Student: The target is a DsbA family protein from Streptomyces: MNDSSSPAPSPVVLDVWCELQCPDCRTALGDLDALRERYGERLDIRLRHFPLEKHKHAFAAAQAAEEALAQGKGWEYVRAVLDRAEELDRAGEPLLVAVAGELGLDAEEFDTALVDGRHILIVDADQAEGKALKVTGTPTYVIGGERLDGGKSQEGLRTRVEEIADRLLAG

The starting design is a 75-residue minibinder: VKKYSREEIAEIIREHAKMYPLATETGKGIARANSLRMLRLYGADEPEVVKALERVFDNENIEEGVQEFLRILLR

Backbone model:
């Protein structure tokens, strides 16, 4: 009955391929909040970068989000940037720095990380993995080996994630 | 902004070079531009260092290019 589960079960991983100028990724944040509330630490929601070529600042924003994640405010940073995506399109990378300051991030370390490019390879690797998994738009969810495309419609996607997560957690 | 030594710059470029052959064209372009910016920002952009860095990214054998660049940078 519970023999197939380990004494210390690993969390179920939900990979979310996102892009910080994408309106559909902004819409998805509500579902991610609900999933966090329902599952807590049993669901590990991971930010995966898929900068869209049509969005001029997407790669820089992904690097910034990785630094914010390293400083412990990754999803807060993602939300703040997505809330201002139109402003990012016009203002460019100075907005990325301003948002970090507004969230109380270590501004000197944040600027340093953007200068030294320490996150370039993480962002590039995520995008390459997304392409290998046939991600073509954002948001795209991967959980339990199943790819769920949220870029055209997010109806029913949270329910499907919950079904898969419940199955995996049951064993 | 943190002030980088030549040794620290070398480590950043070495890490980029490990993944450069597997990077997408977009990632390669960004890593290349970032490496040049680092040299300029920290005053390590002597012409022979810059030329050696360019050879890293144009070299059929990235590892050989990296080793020559590091030798010139850290001389």
């Amino acid at each position: 009955m519970n023999d197939s589960s380990s004494p210390a079960p690993s969390p179920v991983v939900l990979d979310v391929w996102c892009e910080l100028q994408c309106p559909d990724c902004r819409t998805a944040l509500g579902d991610l909040d609900a999933l966090r509330e329902r599952y807590g630490e049993r669901l590990d929601i991971r930010l995966r970068h898929f900068p869209l070529e049509k969005h001029k600042h997407a790669f820089a924003a992904a690097q910034a989000a990785e630094e914010a994640l390293a400083q412990g405010k990754g999803w807060e940073y993602v939300r703040a940037v997505l809330d201002r995506a139109e402003e990012l399109d016009r203002a460019g990378e100075p907005l990325l720095v301003a948002v970090a300051g507004e969230l109380g991030l270590d501004a000197e370390e944040f600027d340093t990380a953007l200068v030294d490019g320490r996150h370039i390879l993480i962002v590039d690797a995520d995008q390459a993995e997304g392409k290998a998994l046939k991600v073509t738009g954002t948001p795209t969810y991967v959980i339990g080996g199943e790819r769920l495309d949220g870029g055209k419609s997010q109806e029913g996607l949270r329910t499907r994630v919950e079904e898969i997560a419940d199955r995996l957690l049951a064993g | 902004v943190k002030k980088y030594s030549r040794e620290e710059i070398a480590e950043i470029i070495r890490e980029h070079a490990k993944m450069y052959p597997l990077a997408t064209e977009t990632g390669k372009g960004i890593a290349r531009a970032n490496s040049l910016r680092m040299l300029r920002l920290y005053g390590a952009d002597e012409p022979e260092v810059v030329k050696a860095l360019e050879r890293v990214f144009d070299n059929e054998n990235i590892e050989e290019g990296v080793q020559e660049f590091l030798r010139i940078l850290l001389r």

Where do they meet?

Tutor: Mostly along a largely helical stretch of the target, which mixes hydrophobic Val115, Ile120 and Leu121 with polar Thr112 and acidic Asp116 and Asp124. The binder covers it with its N-terminal loop, its first two helices and the loop joining them. All structures and binding outcomes here are computational estimates, and none has been measured.

Student: What does M19Q+A31M do?

Tutor: It is predicted to bind far better and becomes the parent, the design on which further substitutions are made. In the binder's first helix, Gln19 lies against target Leu121, as methionine does. In the second, Ala31 hardly reaches target Ile120, whereas Met31 rests against it. Binder Val1 also gains contact with target Asp111, and binder His16 shifts its hydrogen bond from the backbone of target Gly117 to that of Asp116. Better coverage of Ile120 by a long nonpolar side chain is a plausible reason, but neither substitution is tested alone.

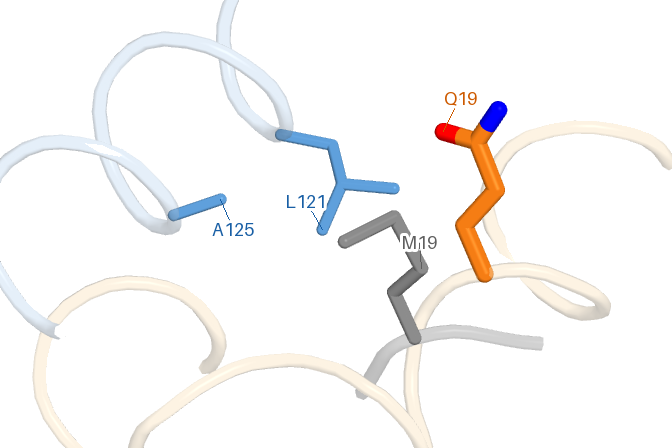
M19Q beside target Leu121 and Ala125, with the old side chain gray, the new one orange and target residues blue. The close-ups each come from a single predicted structure, whose polar contacts are dashed; the text goes by what most predictions agree on, which may be fewer bonds.

Student: How does K2E fare?

Tutor: The calculation disfavors it, so the parent keeps Lys2. This N-terminal residue leans on target Thr112 and hydrogen-bonds to it through its backbone. Glu2 holds no lasting contact, and binder Val1 and Tyr4 lose packing too. A negative charge near target Asp111 and Asp116 may push the loop away.

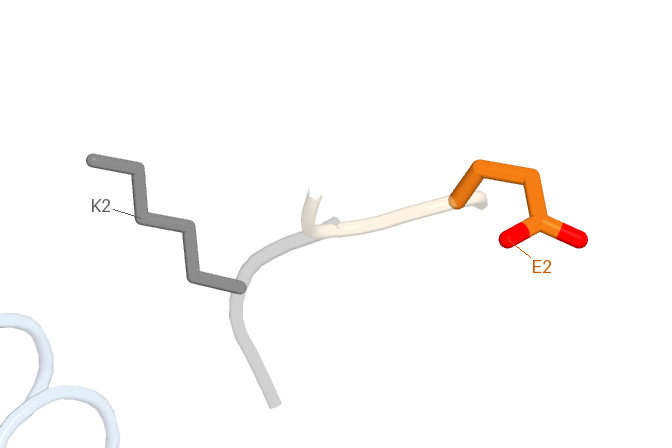
K2E, with the old binder laid onto the new pose and no target residue near enough to draw.

Student: What about T24K+M38E?

Tutor: This design is predicted to bind far worse and is dropped. In the parent, Thr24 in the connecting loop hydrogen-bonds to target Asp124 through both backbone and side chain, while Met38 in the second helix covers target Val115 and Asp116. The variant cannot be placed reliably, so its contacts are unknown. Glutamate would seem a poor match for a valine and an aspartate, but either substitution could be responsible.

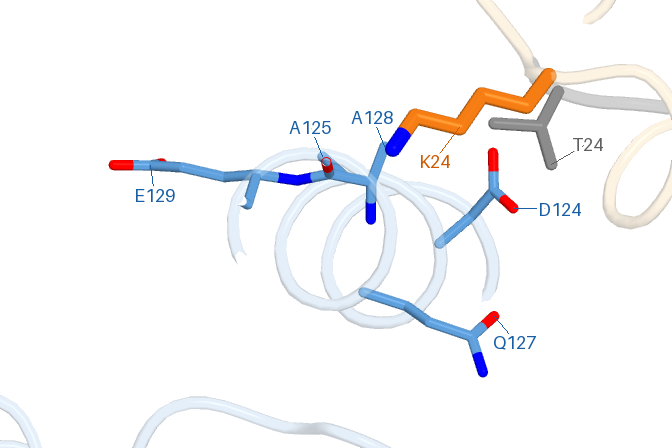
T24K, with the variant laid onto the earlier design's pose, near target Asp124, Gln127 and Ala128.

Student: And H16L?

Tutor: Predicted binding is about the same, and the parent stays. His16, in the binder's first helix, touches target Gly117 and hydrogen-bonds to the backbone of Asp116. Leucine keeps the contact but cannot form that bond, while binder Asn34 gains one to the backbone of target Leu114. The histidine's bond appears dispensable.

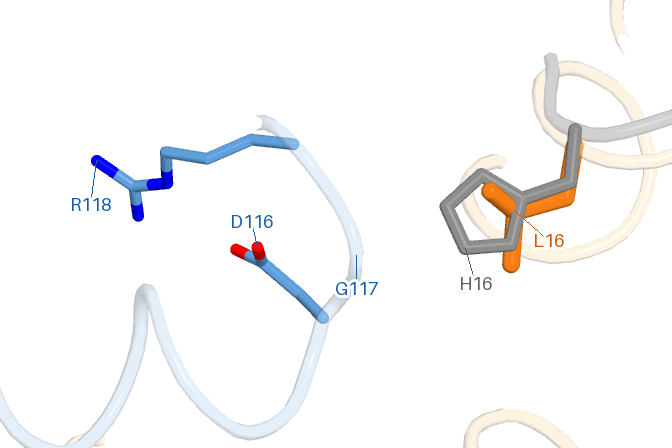
H16L with target Asp116, Gly117 and Arg118.

Student: What happens with T24Y?

Tutor: The calculation is essentially indifferent, so Thr24 remains. Tyr24 keeps the backbone hydrogen bond to target Asp124, gives up the side-chain one and extends to target Ala128. Binder Val1 and Lys2 lose their contacts, but binder Thr26 gains a hydrogen bond to target Gln127 and binder Tyr4 meets target Val115. These gains and losses may cancel. The position evidently has room for a large ring.

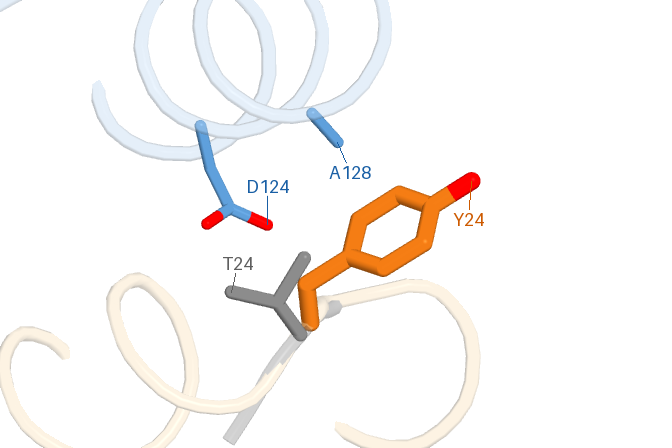
T24Y with target Asp124 and Ala128.

Student: How does G27K compare with the parent?

Tutor: It is strongly disfavored by the calculation and is not kept. Gly27, in the binder's second helix, comes close enough to target Asp124 for a backbone hydrogen bond. No dependable binding arrangement emerges with lysine. Although its charge complements aspartate, the likely problem is space: glycine lets a backbone approach where a side chain would get in the way.

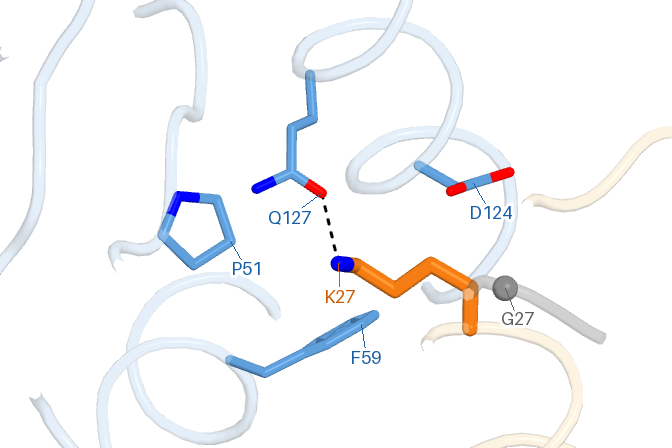
G27K with target Pro51, Phe59, Asp124 and Gln127.

Student: What comes of K2Q+T24K?

Tutor: Binding is predicted to be far worse, and neither substitution is carried forward. Gln2 loses the hold that Lys2 has on target Thr112, and binder Tyr4 loses its hydrogen bond and packing with target Asp116. Lys24 retains the backbone bond to target Asp124 and reaches Ala128, but lacks threonine's side-chain bond. With two parts of the interface altered together, the loss cannot be assigned to either.

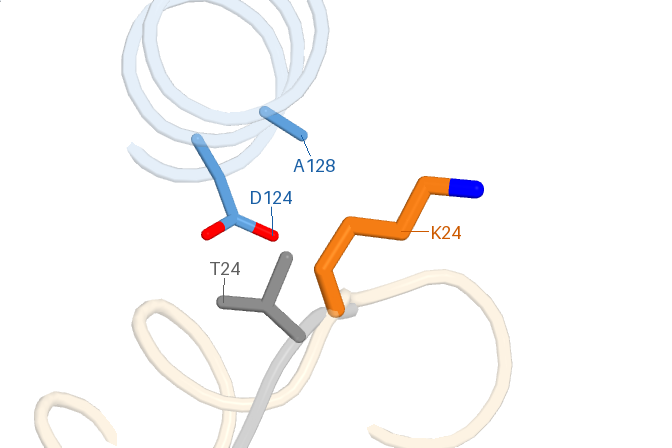
T24K with target Asp124 and Ala128.

Student: And T24R by itself?

Tutor: The calculation disfavors it heavily, leaving the parent in place. Arg24 keeps the backbone bond to target Asp124 and touches Ala128, but no salt bridge replaces threonine's side-chain bond. Binder Val1 and Lys2 also let go. Tyrosine incurs those same losses without penalty, so they cannot be the whole explanation. Arginine lacks the tyrosine design's compensating contacts, and its positive charge may sit poorly near target Lys131. That would also fit both designs containing T24K.

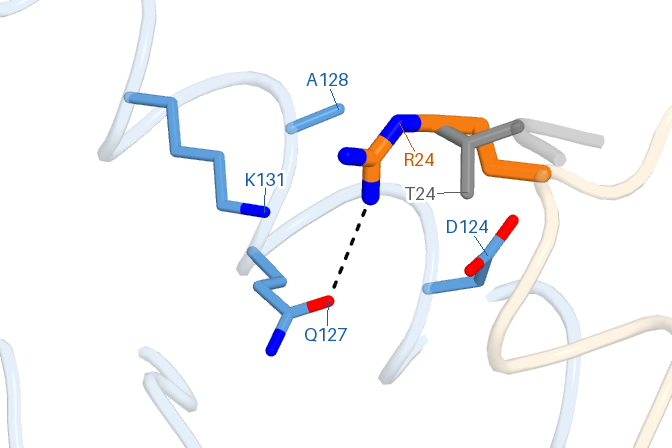
T24R with target Asp124, Gln127, Ala128 and Lys131.

Student: What does Y4F change?

Tutor: Very little in predicted binding, so the parent keeps Tyr4. In the N-terminal loop, the tyrosine lies against target Thr112 and Asp116 and hydrogen-bonds to the latter. Phenylalanine, lacking the hydroxyl, settles against Thr112 and Val115, and binder Lys2 loses its backbone bond. The new nonpolar contact may offset the missing polar ones.

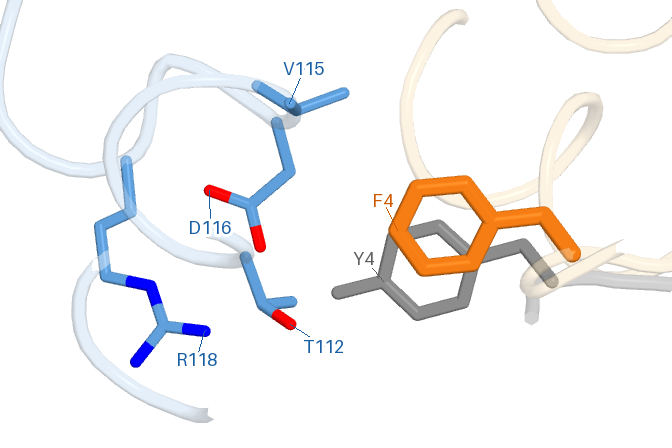
Y4F with target Thr112, Val115, Asp116 and Arg118.

Student: How about L41V?

Tutor: This design is favored by the calculation and becomes the parent, adding L41V to M19Q+A31M. Both leucine and valine contact target Val115 from the binder's second helix. The differences lie elsewhere: binder Val1 gains contact with target Thr112 and binder Arg37 with target Val115, while binder His16 loses its hydrogen bond. Perhaps the shorter hydrophobic side chain lets its neighbors settle closer, though the contacts do not establish that.

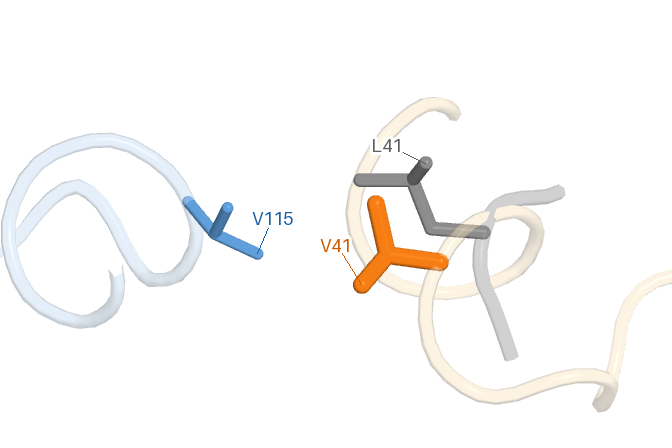
L41V with target Val115.

Student: What does H16S do on that parent?

Tutor: It comes out about level in the calculation and is not adopted. Binder His16 now simply rests against target Gly117. The smaller serine makes no persistent contact, and binder Arg37 slips off target Val115. Neither contact seems to contribute much.

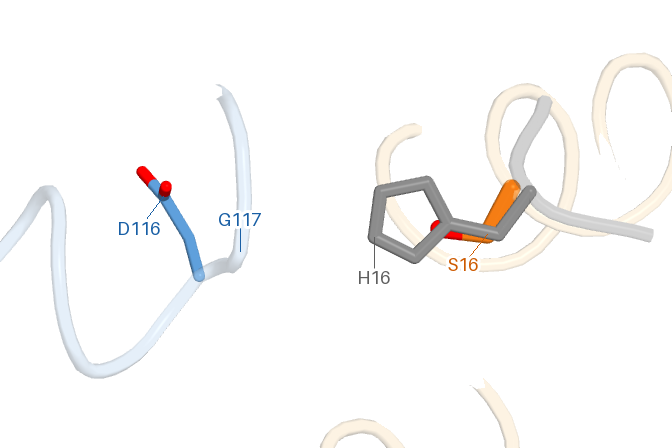
H16S with target Asp116 and Gly117.

Student: And A23G+G27N?

Tutor: The pair is predicted to bind far worse, so the parent stands. Binder Ala23, in the connecting loop, only grazes target Asp124, and Gly23 has no stable contact. Asn27 presses against Asp124 but loses the backbone hydrogen bond that Gly27 makes. Together with G27K, this suggests that a side chain at 27 obstructs close approach. Glycine at 23 could also loosen the loop, however, and the effects are not separated.

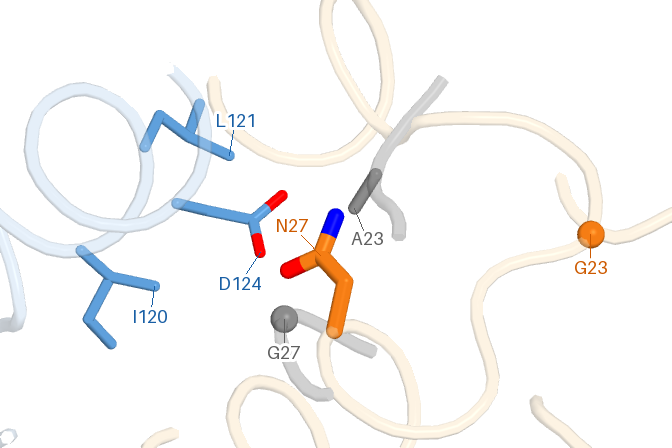
A23G+G27N with target Ile120, Leu121 and Asp124.

Student: Where does R37W land?

Tutor: About even with the parent in predicted binding, and Arg37 stays. From the binder's second helix, arginine forms a salt bridge with target Glu93 and contacts Val115. Tryptophan loses the bridge and only brushes the valine. Salt bridges exposed to water often add little net stability, which may be the case here.

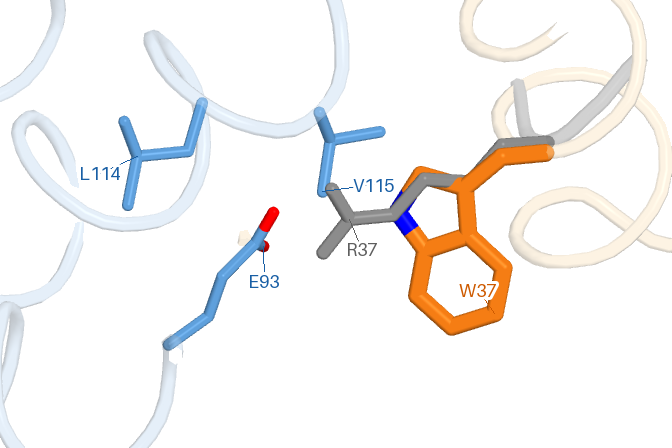
R37W with target Glu93, Leu114 and Val115.

Student: What is the result for H16N?

Tutor: The calculation shows no real preference, so the parent is unchanged. Asn16 trades histidine's contact with target Gly117 for a faint one with Asp116. Binder Met31 also loses touch with target Leu121, and binder Arg37 with target Val115. Since leucine, serine and asparagine all do about as well as histidine, position 16 appears to carry little of the interface.

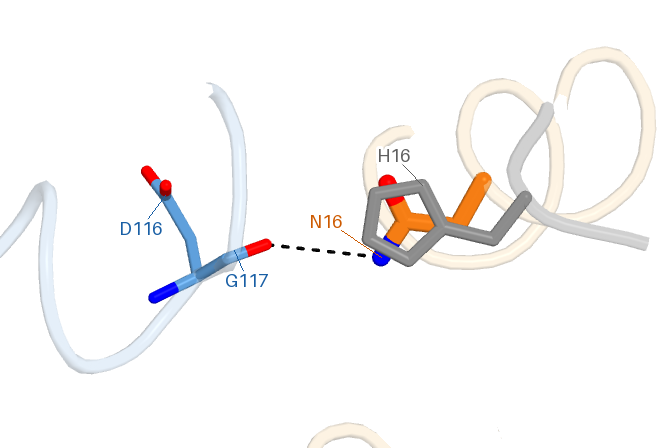
H16N with target Asp116 and Gly117.

Student: How does A23L do?

Tutor: It is predicted to bind better and becomes the parent. Where alanine scarcely reaches target Asp124, Leu23 lies against both Leu121 and Asp124. Binder His16 and Asn34 gain hydrogen bonds to the target backbone at Asp116 and Gly117, respectively, although some packing is lost, including that of binder Met31 against Leu121. The larger side chain probably helps by covering that hydrophobic leucine from the connecting loop.

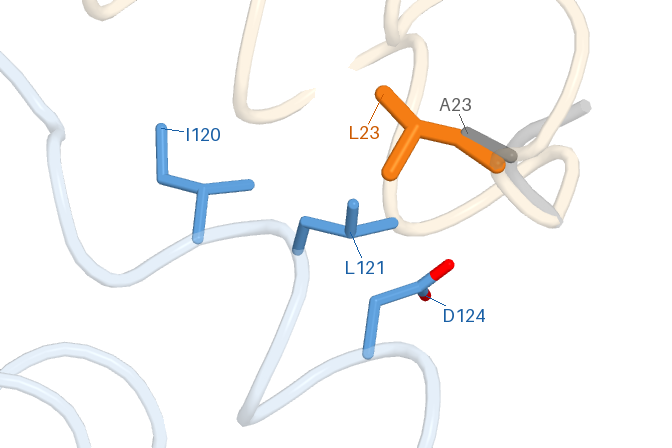
A23L with target Ile120, Leu121 and Asp124.

Student: What about L22F?

Tutor: Predicted binding hardly moves, and Leu22 is retained. At the end of the binder's first helix, it just skims target Leu121, and phenylalanine finds no consistent contact. Binder Asn34 loses its bonds to the backbone of target Leu114 and Gly117 without evident cost. Position 22 seems too peripheral for the added bulk to be useful.

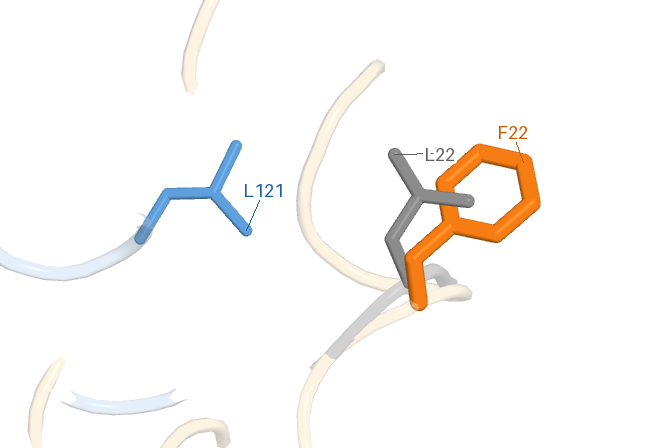
L22F with target Leu121.

Student: Which design is best overall?

Tutor: The one carrying M19Q+A23L+A31M+L41V, which has a confidently modelled interface and is predicted to bind far better than the start. Its sequence is: VKKYSREEIAEIIREHAKQYPLLTETGKGIMRANSLRMLRVYGADEPEVVKALERVFDNENIEEGVQEFLRILLR

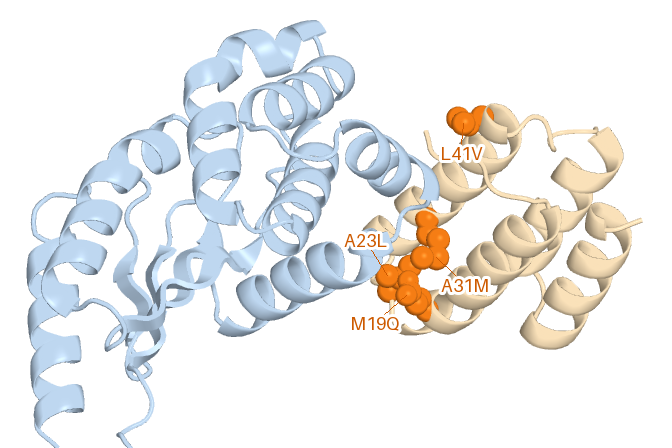
The whole final complex, with the target pale blue, the binder pale orange and the side chains that differ from the start as orange spheres.

Student: So what does this target want from a binder?

Tutor: The predictions favor nonpolar side chains sized to fit its hydrophobic patches: binder Leu23 over target Leu121, and the compact Val41 against target Val115. They also favor binder Gln19 with Met31, though only the pair is tested. In the model, binder Ile30 covers target Phe59 and Ile120, binder Met38 covers target Val115 and Asp116, and binder Asn34 hydrogen-bonds to the target backbone, but no design isolates their contributions.

Around target Asp124, the predictions favor close backbone hydrogen bonding, with glycine at binder position 27 and uncharged threonine or tyrosine at 24. Near target Thr112, they favor lysine at binder position 2 and accept tyrosine or phenylalanine at 4. Binder positions 16, 22 and 37 tolerate the substitutions tried.

The choices they disfavor are glutamate at binder position 2, a positive charge at 24 and added bulk at 27. An aspartate on the target is not reason enough to put a basic residue opposite it, especially where the binder's backbone already supplies its hydrogen bonds.